# Mutations in an antibody Fv modelled against 4,4'-diapophytoene synthase

The target was 4,4'-diapophytoene synthase from Staphylococcus, possibly a single domain of it.

Target sequence: MNQLERDYNHCHNIMKEHSKTFSYAFDFLDLKRKKAIWAIYAVCRIIDDSIDKYKDLEQLNGIARDLDVIYSDCDYIQAYQSDAAIMNALSNTLNTYSIPKKPFESLIQYVKEDLVLKEMKN

Starting Fv, numbered sequentially along each chain: VH: DVQLQESGPGLVKPSQSLSLTCSVTGYSITSVYPSSWIRQFPGNKLEWMGYIDYEGKKIFNPSLKSRFSITRDTSKNQFFLKLNSVTTEDTATYYCTREVHRISALDFWGQGTSVTVSS VL: DIQLTQTTSSLSASLGDRVTISCRASQDVNLYLNWYQQKPDGTVKLLIYYDDNLYSGVPSRFTASGSGRDYSLAISNLEQEDIATYFCQQNYDDAQTFGGGTKLEIK

All structures and all gains or losses in binding were computed, and none was checked by experiment.

## Heavy-chain loops CDR-H1 and CDR-H3

In step 1, heavy p.Val32Gly came out far ahead of the starting design in the prediction. Valine had packed against target Ile77, whereas glycine only grazed target Tyr76. Heavy Tyr33 exchanged a hydrogen bond to the backbone of target Asp75 for packing on that residue, heavy Arg102 gained hydrogen bonds to target Asn95, and heavy Lys57 no longer lay near the like-charged target Arg6. Removing the side chain may have let the heavy chain settle more favorably. This variant became the parent sequence.

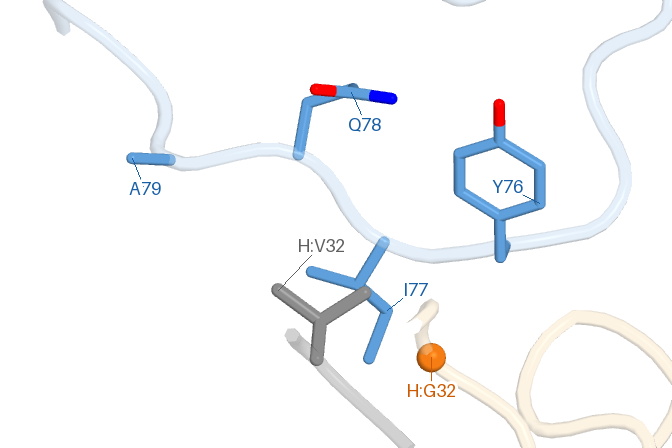
Heavy p.Val32Gly beside target Tyr76, Ile77, Gln78 and Ala79, with the old side chain in gray, the new one in orange and target residues in blue. Here and below, any dashes link polar atoms that lie close in one sampled model; the discussion ignores those that don't recur across predictions.

Step 2, heavy p.Ile103Leu, left the modelled interface about as good as before. Isoleucine had brushed target Asn95, and leucine brushed both Asn92 and Asn95. Heavy His101 gained packing on target Leu4, and heavy Arg102 a salt bridge to target Asp75, without evident benefit. The two similarly hydrophobic isomers seemed interchangeable here, and the parent sequence was kept.

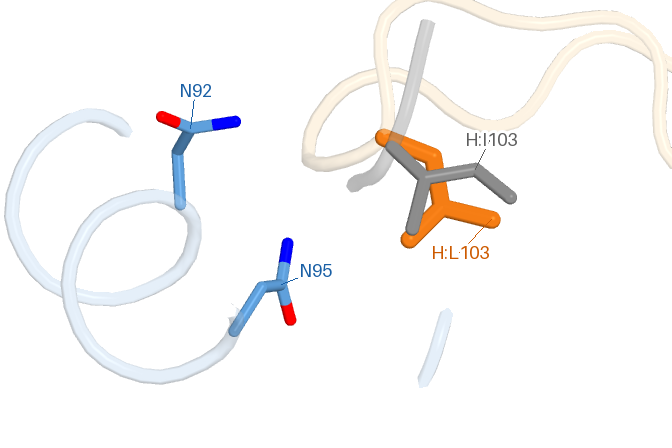
Heavy p.Ile103Leu with target Asn92 and Asn95.

## The light-chain face and adjoining heavy-chain loops

With light p.Asp52Ile in step 3, the modelled interface deteriorated sharply. This CDR-L2 aspartate had formed a salt bridge with target Lys32, which isoleucine scarcely reached. Light Asp51 took over the bridge, but light Tyr50 and Asn53 lost their hydrogen bonds to the lysine, and heavy Arg102 lost its bond to the target Cys74 backbone. A nearby negative charge was apparently no substitute for the whole polar arrangement, so Asp52 stayed.

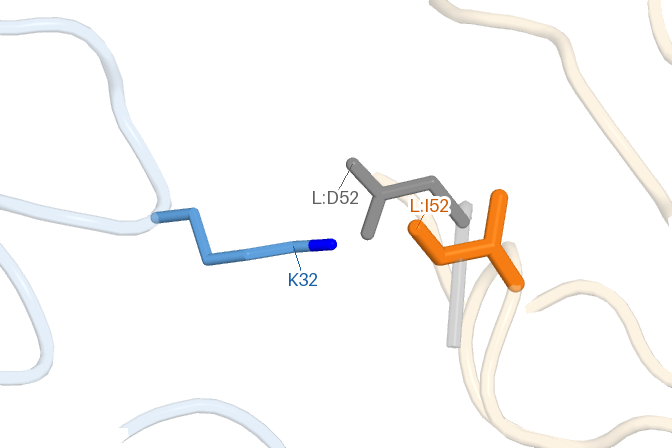
Light p.Asp52Ile with target Lys32.

Light p.Tyr92Trp, in step 4, fell far behind the parent sequence in the prediction and was discarded. In CDR-L3, both residues made a main-chain hydrogen bond with target Asn2 and packed on Glu5, so local contacts did not explain the loss. Elsewhere, heavy His101 and Arg102 gained polar contacts with target Asp7 and Asp75, respectively, while heavy Tyr33 left target Tyr76 and light Asn30 lost its backbone bond to target Lys35. The larger ring may have shifted the Fv.

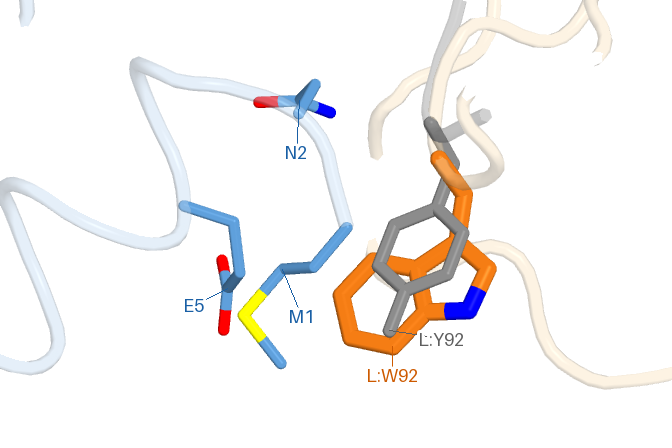
Light p.Tyr92Trp with target Met1, Asn2 and Glu5.

By the model, heavy p.His101Arg in step 5 was less likely to bind. Histidine in CDR-H3 had lightly touched target Ile77 and Asn88; arginine packed on Gln3 and Asn88 and formed a salt bridge with Asp7. Heavy Arg102 also bridged to target Asp75, but heavy Tyr33 stopped packing there. The added charge pairs may not have repaid the cost of ordering and desolvating a long side chain. Histidine was retained.

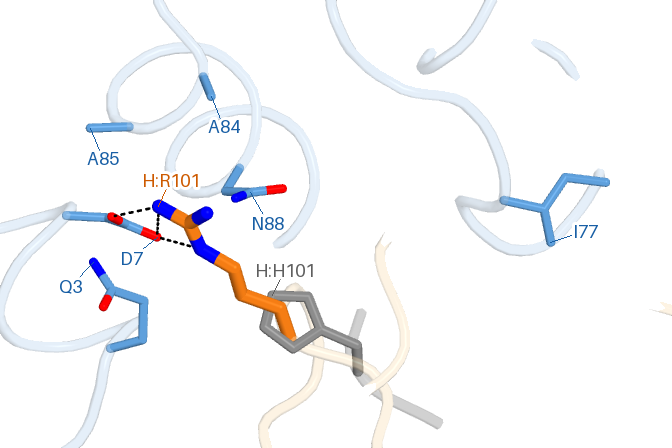
Heavy p.His101Arg with target Gln3, Asp7, Ile77, Ala84, Ala85 and Asn88.

Step 6 introduced light p.Leu31Trp, and the modelled interface deteriorated greatly. Like the leucine in CDR-L1, tryptophan packed on target Leu31 and Lys32. However, hydrogen bonds from light Tyr50 and Asn53 to target Lys32, and from light Asn30 to target Lys35, disappeared despite a new bridge between light Asp51 and target Lys32. Heavy Lys57 also returned near target Arg6. The indole probably crowded the polar network around the lysines, and leucine remained.

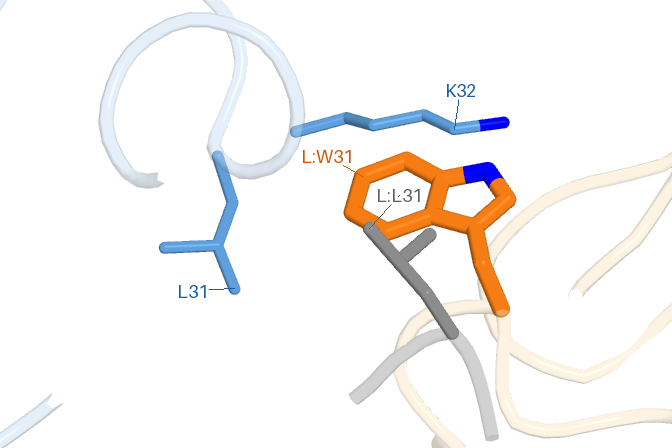
Light p.Leu31Trp with target Leu31 and Lys32.

In step 7, light p.Tyr49Thr came out level with the parent sequence in the prediction and was not adopted. The framework tyrosine had packed on target Asn95, whereas threonine made no lasting contact. Light Asn53 now packed on that asparagine, perhaps compensating. Heavy Arg102 lost backbone-mediated hydrogen bonds with target Cys74, Asn92 and Asn95 at no apparent net cost.

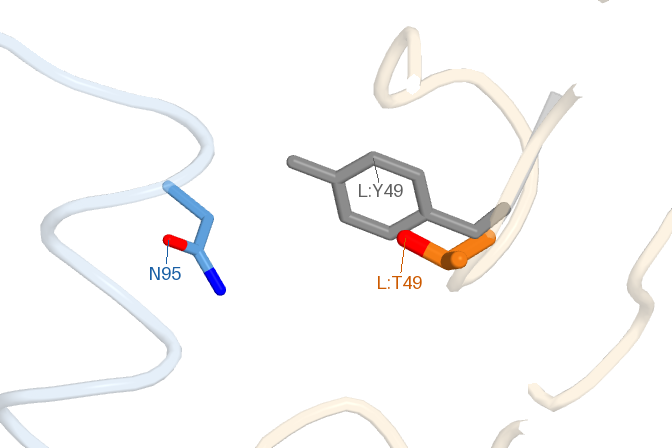
Light p.Tyr49Thr with target Asn95.

Heavy p.Gly32Asn, in step 8, came out behind in the prediction. In place of glycine's slight contact with target Tyr76, asparagine made a slight one with Ile77. Heavy Tyr33 regained the bond to the target Asp75 backbone seen with valine, and light Asn53 bonded to the target Asn95 backbone. Restoring a side chain, even a polar one, may have undone part of the fit that glycine allowed. Glycine was kept.

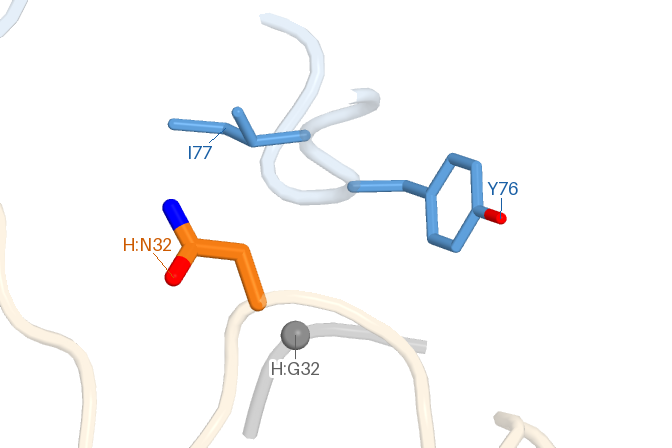
Heavy p.Gly32Asn with target Tyr76 and Ile77.

Step 9, light p.Tyr50His, made the Fv much less likely to bind, by the model, and was rejected. The CDR-L2 tyrosine had packed on target Lys32 and Asn92, with a backbone hydrogen bond to Lys32. The variant could not be placed reliably on the target, so its contacts were unknown. The smaller, more polar ring may have filled this space poorly.

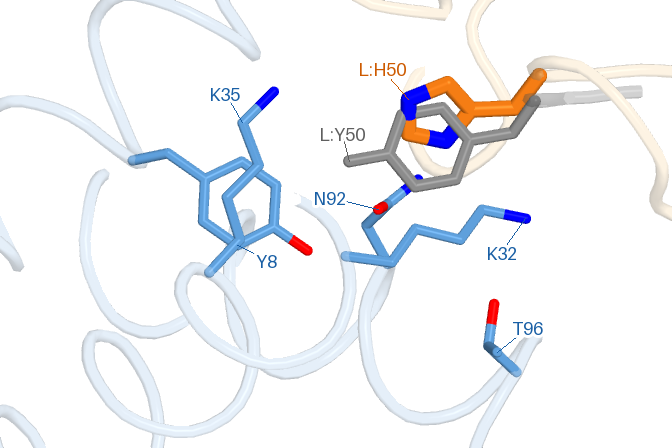
Light p.Tyr50His with target Tyr8, Lys32, Lys35, Asn92 and Thr96.

## CDR-L3 and the target's amino terminus

The modelled interface deteriorated with light p.Tyr92Lys in step 10. Lysine preserved the main-chain bond with target Asn2 but lost the packing on Glu5, and it formed no salt bridge with that glutamate despite its opposite charge. Together with the tryptophan result, this suggested a preference for a ring of about tyrosine's size. Tyr92 stayed.

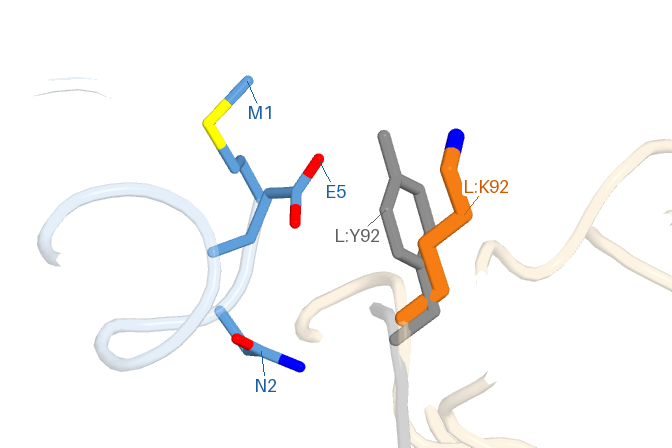
Light p.Tyr92Lys with target Met1, Asn2 and Glu5.

In step 11, light p.Asp94Tyr was less likely to bind, according to the model, and was set aside. Aspartate had grazed target Met1 and Asn2, and tyrosine grazed only Met1. Heavy Arg102 lost its hydrogen bonds to target Asn95. The ring found no real packing partner, though such faint local contacts left the cause uncertain.

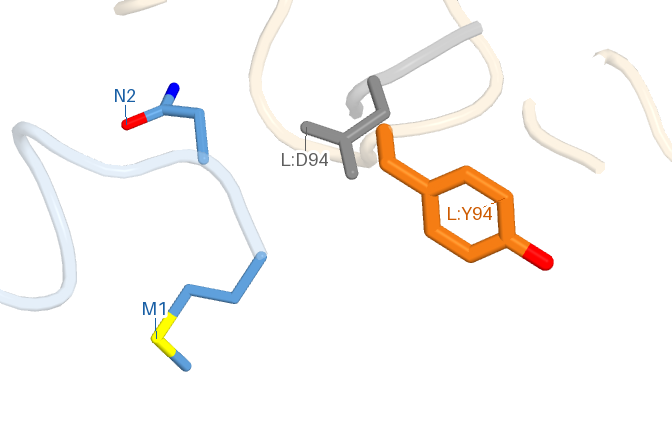
Light p.Asp94Tyr with target Met1 and Asn2.

Step 12, light p.Asp93Phe, also trailed the parent sequence in the prediction. Aspartate's marginal contact with target Met1 gave way to no consistent contact. Light Asn30 lost its contacts with target Leu31 and Lys35, and heavy Arg102 its backbone bond to target Asn95. The aspartate, which was retained, may have mattered indirectly through loop shape or charge.

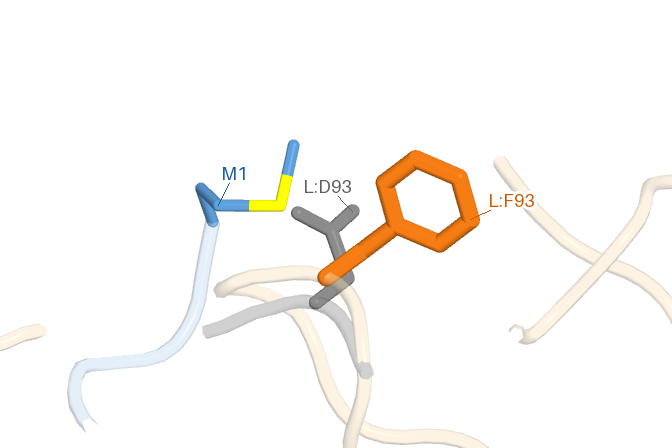
Light p.Asp93Phe with target Met1.

## Around target Ile77 and Asn95

Heavy p.Gly32Ile came out behind in the prediction in step 13. Whereas glycine had hardly met the target, isoleucine packed on Ile77 and Tyr80 and made a main-chain bond with Gln78. Heavy Tyr27, Ser31 and Tyr33 also gained contacts along this target loop. However, heavy Tyr33 stopped packing on target Asp75, and heavy Arg102 lost bonds with target Cys74 and Asn95. The richer local contact seemingly came with a poorer overall fit. Glycine, which had outdone valine, asparagine and isoleucine, remained.

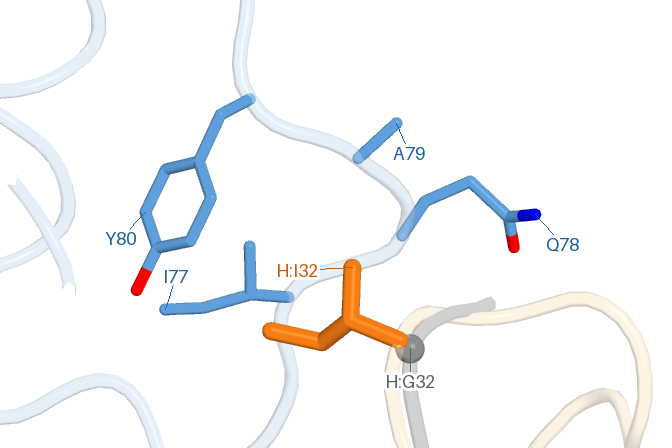
Heavy p.Gly32Ile with target Ile77, Gln78, Ala79 and Tyr80, the old binder being superimposed on the new pose.

Step 14, heavy p.Tyr54Thr, left predicted binding essentially unchanged. The CDR-H2 tyrosine had only skimmed target Ile77, and threonine made no persistent contact. This peripheral ring appeared to contribute little, but the parent sequence was kept.

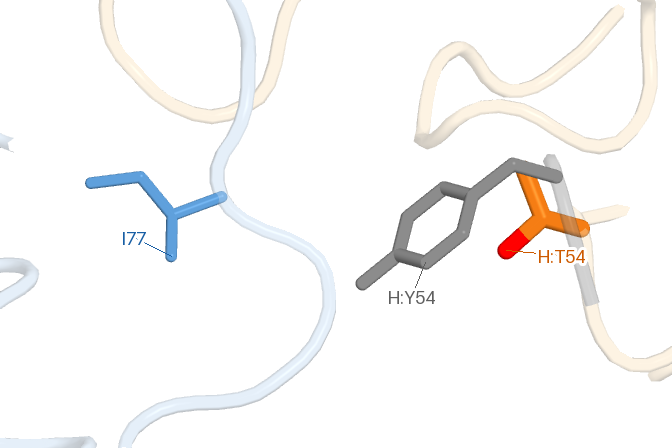
Heavy p.Tyr54Thr with target Ile77.

With light p.Tyr49Ile in step 15, the modelled interface deteriorated. Packing on target Asn95 dwindled to a light touch, and heavy Arg102 lost bonds with target Cys74 and Asn95. Threonine had been tolerated despite similar losses, so losing the ring was not a sufficient explanation. Isoleucine did not bring the new packing by light Asn53, and it may have suited these polar surroundings less well. Tyrosine stayed.

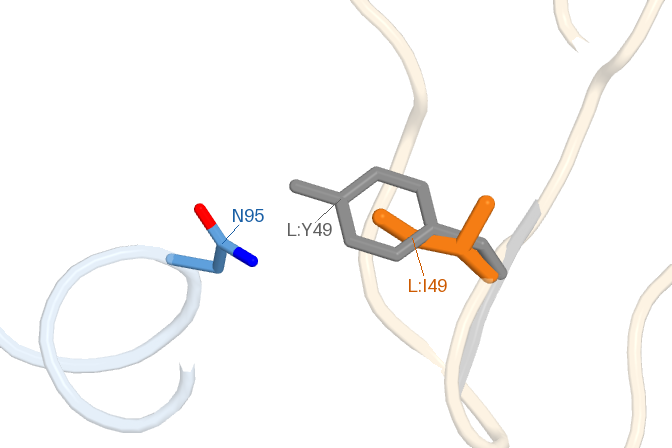
Light p.Tyr49Ile with target Asn95.

In step 16, heavy p.Arg102Gln was about as likely to bind as the parent sequence, by the model, and was not carried forward. Arginine had made a salt bridge with target Asp73 and hydrogen bonds with Cys74, Ser91, Asn92 and Asn95. Glutamine kept the backbone bond to target Asn92, packed on Ile77 and bonded to Asn88, while heavy Tyr33 stopped packing on target Asp75. A neutral polar residue thus seemed able to serve through different partners, which cautioned against attributing earlier outcomes to the arginine's bonds alone.

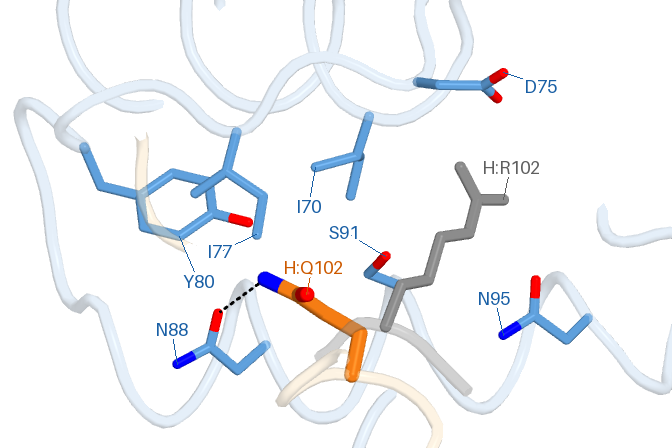
Heavy p.Arg102Gln with target Ile70, Asp75, Ile77, Tyr80, Asn88, Ser91 and Asn95.

## CDR-L1 and the target's first helix

With light p.Tyr32Trp in step 17, the modelled interface improved greatly. Tyrosine had packed on target Asn2, Leu4 and Glu5 and hydrogen-bonded to both the side chain and backbone of Glu5. Tryptophan kept the packing and the side-chain bond, gave up the backbone bond, and extended onto target Tyr8. Light Tyr50 no longer packed on target Asn92. The broader indole probably covered more of the helix while still donating a hydrogen bond. The mutation was carried forward.

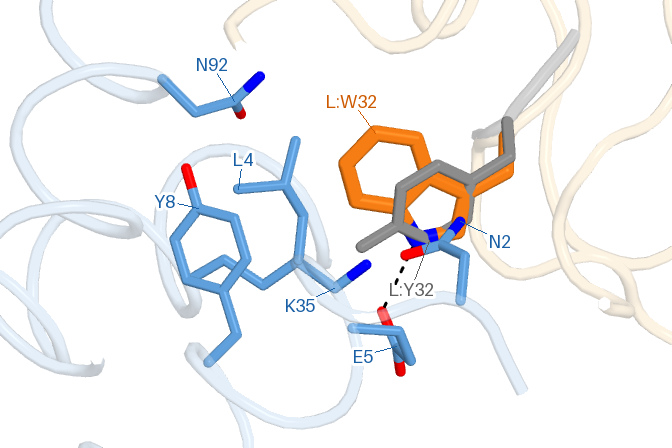
Light p.Tyr32Trp with target Asn2, Leu4, Glu5, Tyr8, Lys35 and Asn92.

## The complete interface

The best design was heavy p.Val32Gly + light p.Tyr32Trp. It came out far ahead of the starting Fv in the prediction, and its interface was modelled with confidence.

Final sequence: VH: DVQLQESGPGLVKPSQSLSLTCSVTGYSITSGYPSSWIRQFPGNKLEWMGYIDYEGKKIFNPSLKSRFSITRDTSKNQFFLKLNSVTTEDTATYYCTREVHRISALDFWGQGTSVTVSS VL: DIQLTQTTSSLSASLGDRVTISCRASQDVNLWLNWYQQKPDGTVKLLIYYDDNLYSGVPSRFTASGSGRDYSLAISNLEQEDIATYFCQQNYDDAQTFGGGTKLEIK

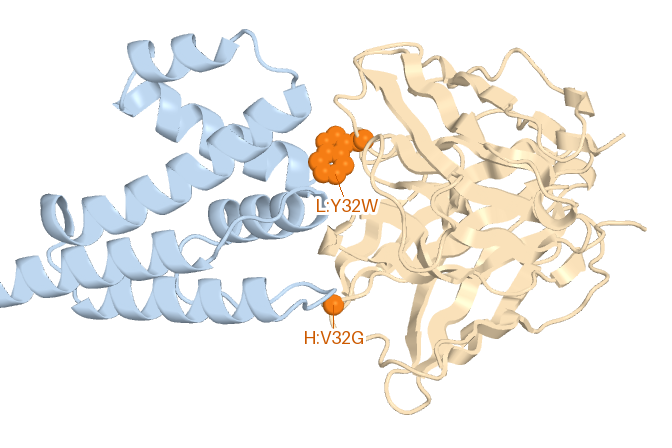
The final complex, with the target in pale blue, the binder in pale orange and side chains that differ from the start as orange spheres.

The predictions favored a light chain anchored at two sites. At the target's amino terminus, they favored a broad, hydrogen-bonding aromatic at light 32 against Leu4, Glu5 and Tyr8, and tyrosine at light 92, with the light 91 and 92 backbone bonding to target Asn2. Around target Lys32, they favored leucine at light 31, tyrosine at light 50 and an acidic residue at light 52, supported by light Asn53.

On the heavy chain, the predictions favored glycine at 32 beside the target's Asp75–Ile77 loop, histidine over arginine at 101, and a long polar side chain, either arginine or glutamine, at 102. Leucine at heavy 103 and threonine at heavy 54 or light 49 were tolerated.

The predictions disfavored tryptophan at light 31 or 92, lysine at light 92, histidine at light 50, isoleucine at light 49 or 52, and aromatic replacements for light Asp93 and Asp94. Added bulk was favored only where it reached new target surface while leaving the surrounding contacts largely intact.